User: The target is signal peptidase I from Mesomycoplasma, possibly just one domain of it: MFPTLQHGQKIFINRVKSPKRNDIVAFNYKEIVLIKRILGLPGDKIIVKDNEIYINDKKVATFIKSATFLFDGIVPENKFFAVGDNLENSSDSRDFGFFDLDDVIGIL
The starting binder is an antibody Fv: VH: QVQLVESGGGVVRPGRSLRLSCAASGFTFSDNTMNWVRQAPGKGLEWVAYIKSDGSEKYYRDSVKGRFTISRDDSKNTLYLQMNSLRTEDTAVYYCARNNSRVRYDGENPNIFAVWGLGTTVTVSS VL: DIVMTQSPLSLSVTPGEPASISCRSSQSYLENNGINLVDWYLQKPGHSPQLLIYLVLIRASGVPDRFSGSGSGTEYTLKISRVEAEDVGVYYCMQSTEYPLTFGQGTKLEIK

A model of the two together, with the target as the first chain:
């Protein structure tokens, strides 16, 4: 009873398509909706150090912030790394780690 | 229960002033960005003014800039709109609106009007 | 200013049938690579407006699932899968990506 059988509906599908790198997504996090830009998808290597963000060893962003962020990891399956476009005023993956792709409501 | 109630509308002649109030209850007013939206008789919705939760930023539509002042008094949970030099085209029902408190975009609540007041009517006529 | 243009401006629907309302913005995905901040409101006769859909596609609390939103770039759509009598009123889209915030002209929905 699965895509062809069930009720004319897609079984177990919560969204239309997979997000791509640099998409801006709305997603659920702890009772609120966050809007962030995806920088890392499953398998991407993420490094945050010295106020710089590297994706697969390529620098993609610099920020001025006062807090020390240190992050070094590979994005797990079904997860993503995302940041706000205003890097100075956003609480995002630099603070919380990886978000769940299952929590994505839509691509904006 | 979350509620917004406007008051201070009335009938006035062009060039006069009115001050609208919006009394808020059922939520932490000081945490919330507020807006005024108006609707002329038989017409659509028109945004008027914005004030940030801490009062540090205000924006106005061009047609009211310099005549209207949005303000807030967090100790009274009240939003205000001071309307000076009123014109006939300012005739409308005025709504206060609270931004959605459950959406964050770069540390702000975007202008999604989740809660609306009942409206107060302003009529500017000779 | 970003102009939001709704179509149709008036719509008469048989109960139980679908309805679709479009909203076109004068700027594509907003020139400065901004976010699609487009919302939908319903104003029932004699009432204040109420939020239906926010962020293009998210239903507000208490809004029935027969309402859905979609769109990107300059084109945004509100769909009602099965219109009910309680759905009558005027529907407005709004962009909130940049000031001044701007509404569409409204679409009046009536029951045949």
């Amino acid at each position: 009873m699965f895509p062809t059988l069930q009720h004319g509906q897609k079984i177990f599908i919560n969204r239309v398509k997979s997000p791509k790198r640099n998409d801006i997504v709305a997603f659920n996090y702890k009772e609120i909706v966050l809007i962030k830009r995806i920088l890392g998808l499953p398998g991407d290597k993420i490094i945050v150090k010295d106020n710089e963000i590297y994706i697969n060893d390529k620098k993609v962003a610099t920020f001025i912030k006062s807090a020390t962020f240190l992050f070094d990891g590979i994005v797990p399956e079904n997860k993503f790394f995302a940041v706000g476009d205003n890097l100075e005023n956003s609480s995002d993956s630099r603070d919380f780690g990886f978000f769940d792709l299952d929590d994505v409501i839509g691509i904006l | 229960q979350v509620q917004l109630v406007e008051s201070g509308g009335g009938v006035v002649r062009p060039g006069r002033s009115l001050r609208l109030s919006c009394a808020a209850s059922g939520f932490t007013f000081s945490d919330n960005t507020m807006n005024w939206v108006r609707q002329a008789p038989g017409k659509g919705l028109e945004w008027v003014a914005y004030i940030k939760s801490d009062g540090s930023e205000k924006y106005y539509r061009d047609s009211v800039k310099g005549r209207f002042t949005i303000s807030r008094d967090d100790s009274k949970n009240t939003l205000y709109l001071q309307m000076n030099s009123l014109r006939t085209e300012d005739t409308a029902v005025y709504y206060c609106a609270r931004n959605n408190s459950r959406v964050r975009y770069d540390g702000e609540n975007p202008n999604i009007f989740a809660v609306w007041g009942l409206g107060t009517t302003v009529t500017v006529s000779s | 200013d970003i102009v939001m243009t709704q179509s149709p401006l008036s719509l008469s629907v048989t109960p139980g049938e679908p309805a679709s309302i479009s909203c076109r913005s004068s700027q594509s995905y907003l020139e400065n690579n901004g976010i699609n901040l487009v919302d939908w409101y319903l104003q029932k006769p004699g009432h204040s407006p109420q939020l239906l859909i926010y962020l293009v596609l998210i239903r507000a609390s208490g809004v029935p699932d027969r309402f859905s939103g979609s769109g990107s770039g300059t084109e945004y759509t509100l769909k009602i899968s099965r219109v009910e009598a309680e759905d009558v009123g005027v529907y407005y889209c709004m962009q909130s990506t940049e000031y001044p915030l701007t509404f569409g002209q409204g679409t009046k929905l009536e029951i045949k």
Where do they meet?

Advisor: Numbering each chain sequentially, heavy R102 and R104 in CDR-H3 form backbone hydrogen bonds along the target strand containing V33 and I35. Light CDR-L1 and CDR-L2 cover a hydrophobic patch that includes target I24, I35, I105 and L108. All structures and binding effects here are computed, and only experiments could confirm them.

User: Heavy V103 rests on target I35, and light L57 on target G106. What does heavy V103T/light L57K do?

Advisor: It is predicted to be very harmful. No reliable pose emerges, though polar groups probably sit poorly on this hydrophobic surface.

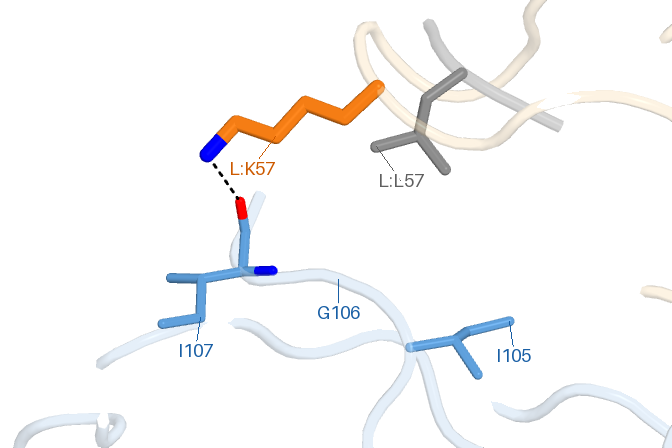
Light L57K beside target I105, G106 and I107, with the old side chain gray, the new one orange and target residues blue. Here and below, any dashes link polar atoms that lie close in one sampled model; the text counts only contacts that most of the models share.

User: What about heavy R102N/Y105P? The arginine's backbone bonds to target V33, and the tyrosine touches target I35.

Advisor: The prediction is strongly harmful, with no dependable placement. Proline may distort the loop, but either substitution could be responsible.

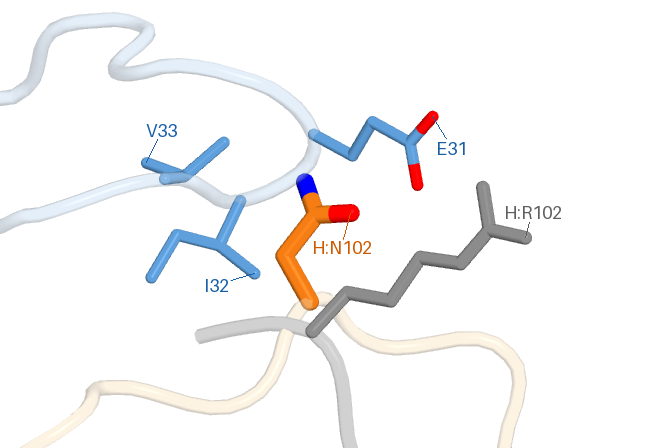
Heavy R102N near target E31, I32 and V33.

User: Heavy R104 pairs with the strand and touches target L34, while light I35 meets target I24, I35 and L108. How does heavy R104I/light I35Y fare?

Advisor: This variant is also predicted to be very harmful, and its pose is uncertain. Tyrosine might be too bulky for the patch.

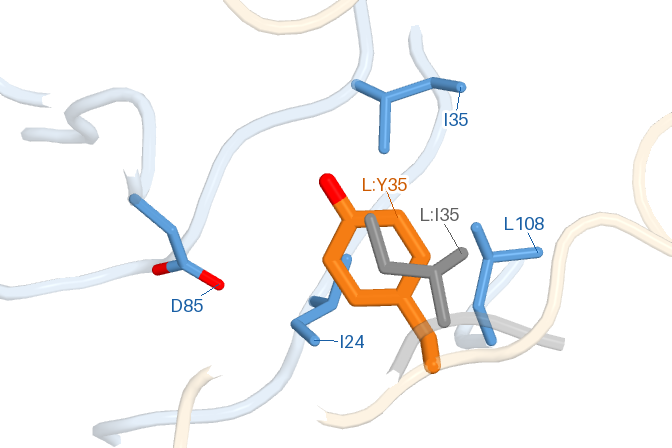
Light I35Y among target I24, I35, D85 and L108.

User: And heavy V103Y/D106S? The valine touches target I35, while the aspartate contacts target G84 and N86 and bonds to the backbone of target D85 and N86.

Advisor: It is predicted to be severely harmful. Without a trustworthy pose, crowding by tyrosine and serine's shorter reach are only possible explanations.

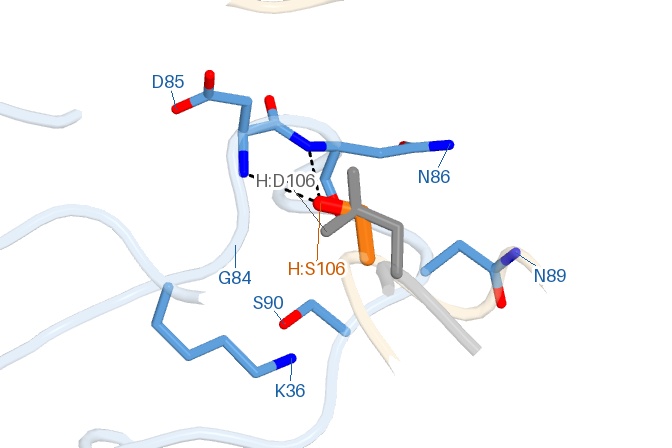
Heavy D106S with target G84, D85, N86 and nearby residues.

User: Heavy R104 lies along the strand, and light L57 touches only target G106. What about heavy R104K/light L57F?

Advisor: The pair is predicted to be helpful and becomes the template, the design that later substitutions are made on and compared with. Lysine keeps arginine's contacts, while phenylalanine spreads across target I105, G106, I107 and L108. That coverage plausibly explains the gain, although it is not tested alone.

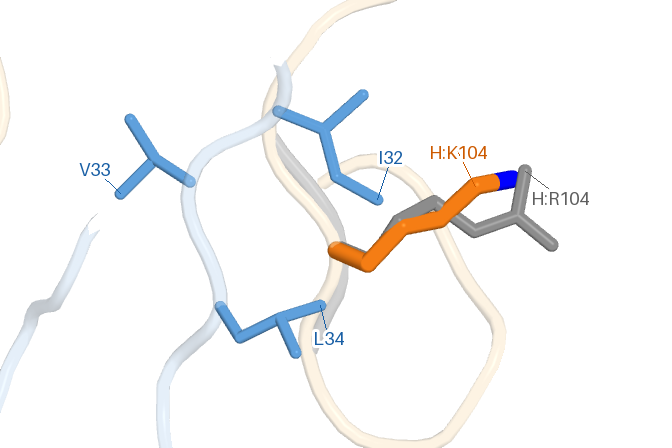
Heavy R104K alongside target I32, V33 and L34.

User: Heavy T33 has no consistent target contact. What does heavy T33A do?

Advisor: It is predicted to be harmless, with essentially no change, so the template stays. Alanine makes no lasting contact either, which probably explains this.

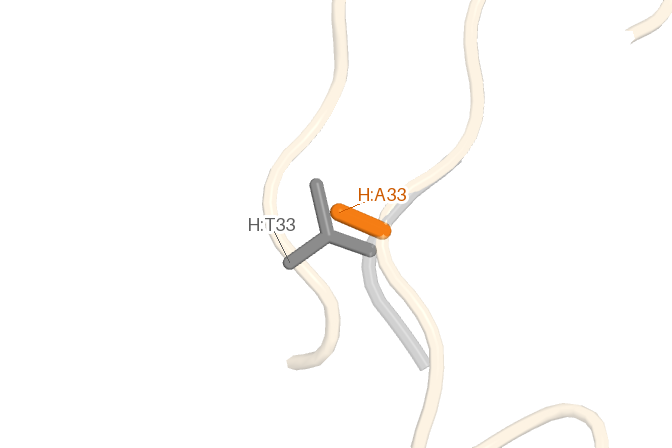
Heavy T33A, with no target residue close enough to draw.

User: Heavy V103 and Y105 both lean on target I35. How about heavy V103I/Y105V?

Advisor: Together they are predicted to be very harmful. The binder has no reliable placement, suggesting that shape matters here as well as hydrophobicity.

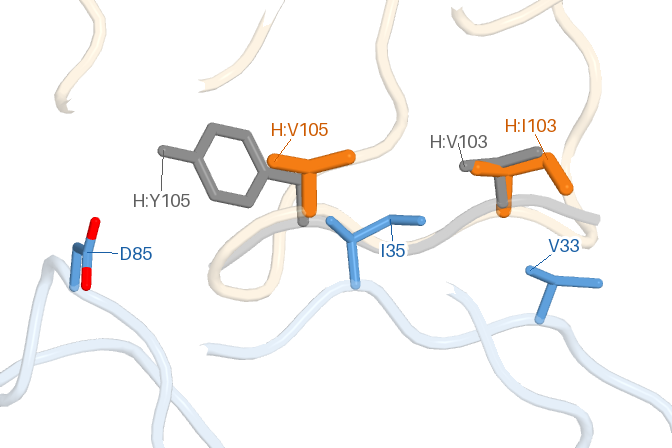
Heavy V103I/Y105V near target V33, I35 and D85.

User: Light V56 only grazes target L108. What happens with light V56I?

Advisor: This substitution is predicted to be helpful and joins the template. Isoleucine settles against target L108, its extra carbon probably closing a small hydrophobic gap.

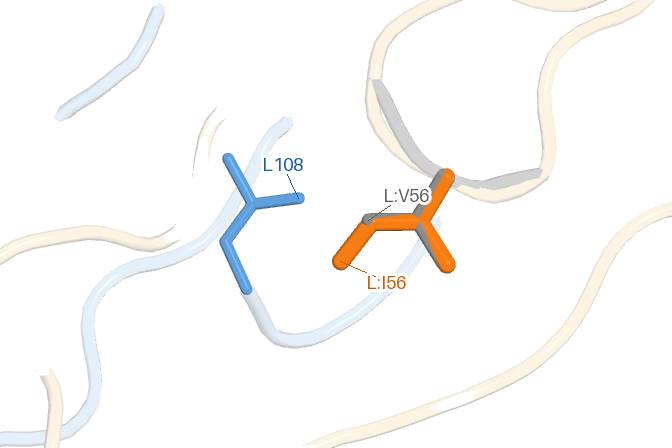
Light V56I beside target L108.

User: Heavy Y105 touches target I35, and the backbone of light N33 bonds to target R37. And heavy Y105E/light N33W?

Advisor: That is predicted to be harmful. Both contacts persist, and tryptophan adds one with target D85. Placing glutamate's charge against hydrophobic target I35 may outweigh that addition.

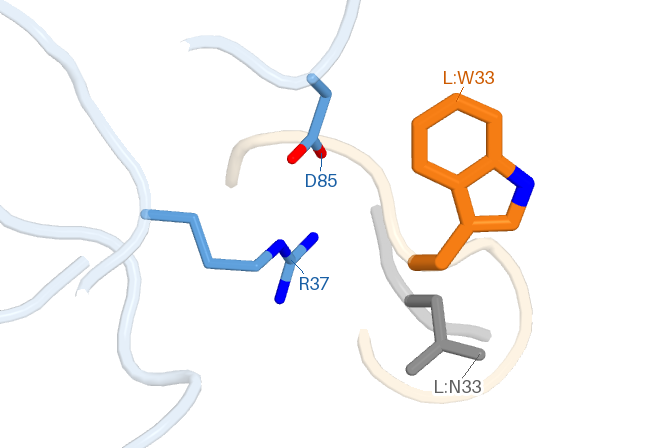
Light N33W near target R37 and D85.

User: Heavy K104 pairs with the strand and touches target I32 and L34, while light I35 meets target I24 and L108. What about heavy K104E/light I35V?

Advisor: Predicted to be helpful, this variant becomes the template. Glutamate leaves target I32 but keeps the other contacts and forms a salt bridge with target K36. Valine preserves isoleucine's contacts, and heavy D106 now rests against target D85. Charge complementarity is a likely contributor, though the substitutions are not separated.

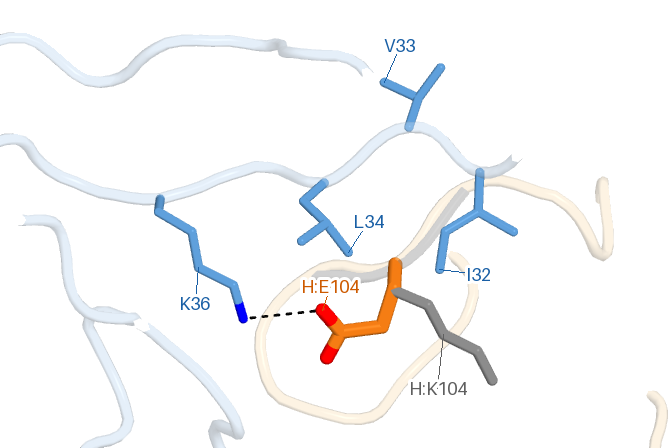
Heavy K104E with target I32, V33, L34 and K36.

User: Heavy Y105 sits on target I35, and heavy D106 bonds to the backbone of target D85 and N86. How does heavy Y105L/D106R do?

Advisor: It is predicted to be very harmful. Leucine still meets target I35, but arginine loses the hydrogen bonds and merely brushes target D85 and N89. This loop appears to prefer a short hydrogen-bond acceptor.

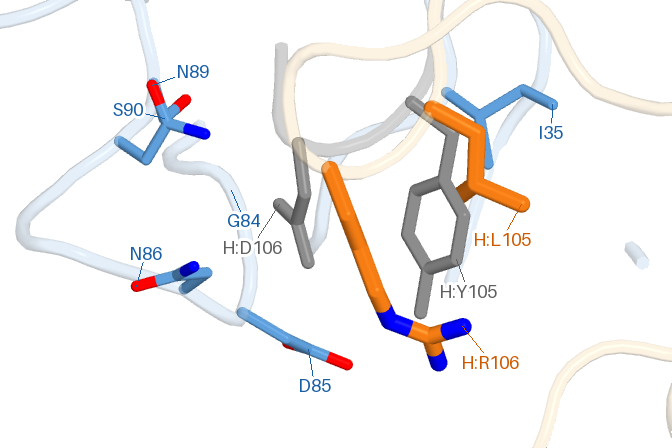
Heavy Y105L/D106R near target I35, D85, N86 and N89.

User: Light F57 spans target I105 through L108, while light Y99 makes no consistent contact. What of light F57S/Y99L?

Advisor: A large harmful effect is predicted. Serine only skims target G106 and I107, leucine gains no stable contact, and heavy D106 loses its packing against target D85. Removing the phenylalanine ring is the likeliest cause.

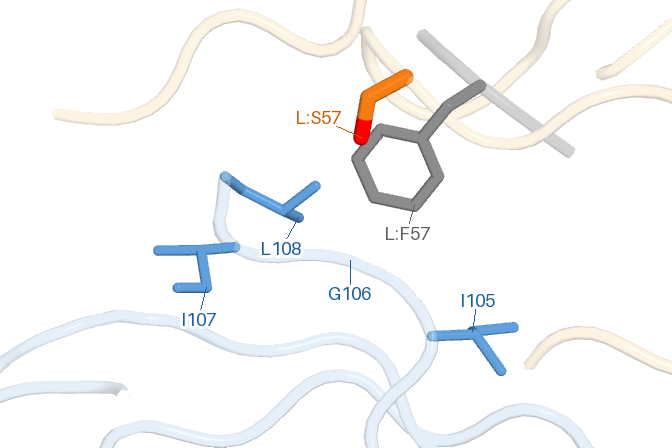
Light F57S opposite target I105, G106, I107 and L108.

User: Besides pairing with target V33, heavy R102 now lies against target E31, with a salt bridge and a bond to its backbone. What does heavy R102I do?

Advisor: It is predicted to be harmful. Only the pairing with target V33 survives, and heavy D106 loses its packing on target D85. Arginine's length and charge seem useful for engaging target E31.

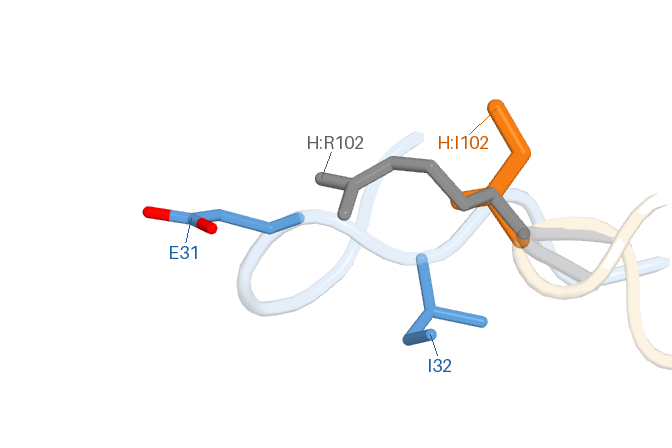
Heavy R102I beside target E31 and I32.

User: Heavy T33 lacks a regular target partner, and light V35 touches target I24 and L108. And heavy T33Y/light V35P?

Advisor: The combination is predicted to be helpful, and both enter the template. Proline keeps those contacts and adds target I35, while light N36 reaches target L108. Proline may shape CDR-L1 favorably. Tyrosine makes no persistent contact, so its contribution is unclear.

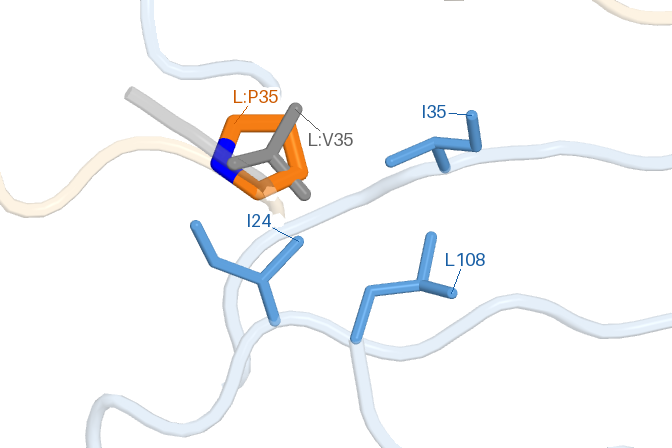
Light V35P among target I24, I35 and L108.

User: Heavy E104 pairs with the strand and bridges to target K36, while light P35 covers target I24, I35 and L108. What about heavy E104P/light P35V?

Advisor: This is predicted to be severely harmful, leaving no credible pose. Light V35 served in an earlier template, so suspicion falls on heavy P104, which lacks both the charge and the backbone NH needed for strand pairing.

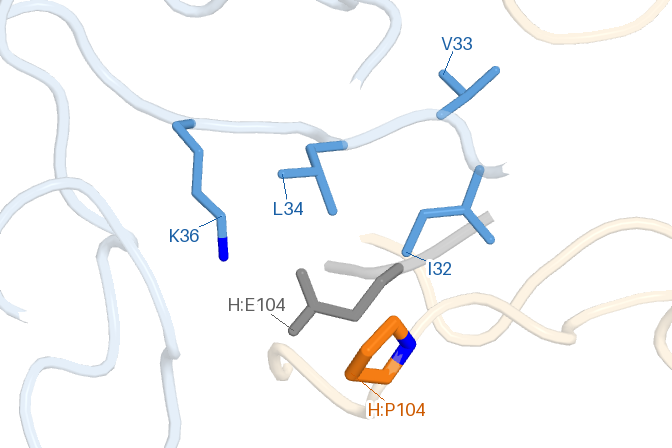
Heavy E104P, laid onto the earlier design's pose, near target I32, V33, L34 and K36.

User: Heavy V103 contacts target V33 and I35, and light G34 grazes target I24. How does heavy V103L/light G34E fare?

Advisor: It is predicted to be very harmful. Leucine keeps only target V33, and glutamate scarcely reaches target I24 and R37. Heavy Y105 loses a hydrogen bond to target D85, light P35 leaves target I35, and light N36 leaves target L108. Either larger side chain could be displacing the loops.

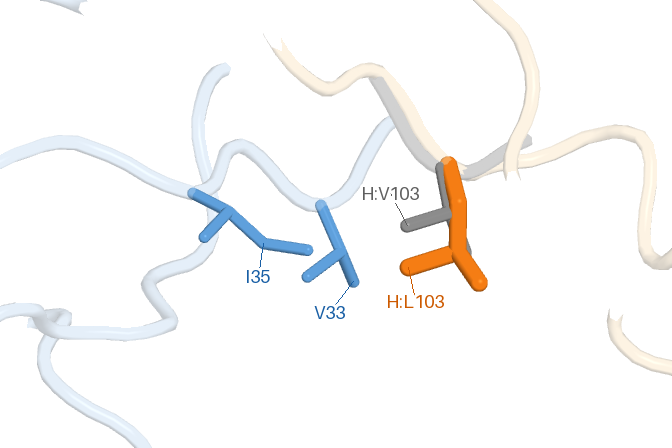
Heavy V103L beside target V33 and I35.

User: Which design is best overall?

Advisor: The template carrying heavy T33Y/R104E and light I35P/V56I/L57F is predicted to be far better than the start: VH: QVQLVESGGGVVRPGRSLRLSCAASGFTFSDNYMNWVRQAPGKGLEWVAYIKSDGSEKYYRDSVKGRFTISRDDSKNTLYLQMNSLRTEDTAVYYCARNNSRVEYDGENPNIFAVWGLGTTVTVSS VL: DIVMTQSPLSLSVTPGEPASISCRSSQSYLENNGPNLVDWYLQKPGHSPQLLIYLIFIRASGVPDRFSGSGSGTEYTLKISRVEAEDVGVYYCMQSTEYPLTFGQGTKLEIK

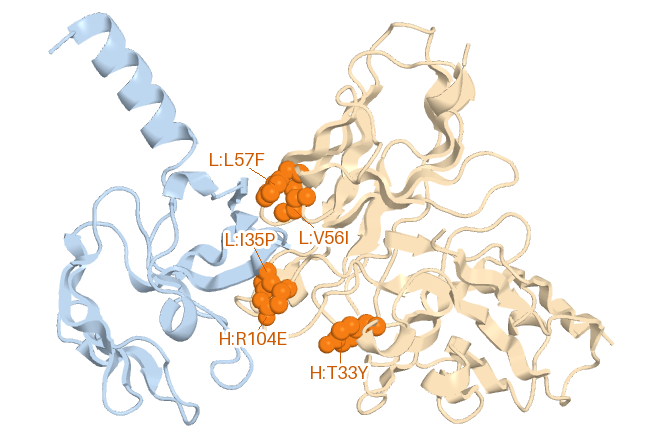
The final complex, with the target pale blue, the binder pale orange and side chains that differ from the start as orange spheres.

User: What does this target want from a binder?

Advisor: The predictions favor a CDR-H3 whose backbone pairs with target V33 and I35, with complementary side chains around it. These are a long, positive heavy R102 near target E31, an acidic heavy E104 facing target K36, and a short acceptor, heavy D106, at the backbone of target D85 and N86. Compact heavy V103 and aromatic heavy Y105 cover target I35. Every variant replacing either is predicted to be harmful, though each carries a second substitution.

On the light chain, they favor close hydrophobic coverage: compact light P35 against target I24, I35 and L108, light I56 reaching target L108, and the ring of light F57 across target I105, G106 and L108.

They argue against proline in the CDR-H3 stretch along the strand, charges against the hydrophobic patch, and replacing heavy D106 or light F57. These warnings come from paired substitutions, so the blame on any one residue remains an inference.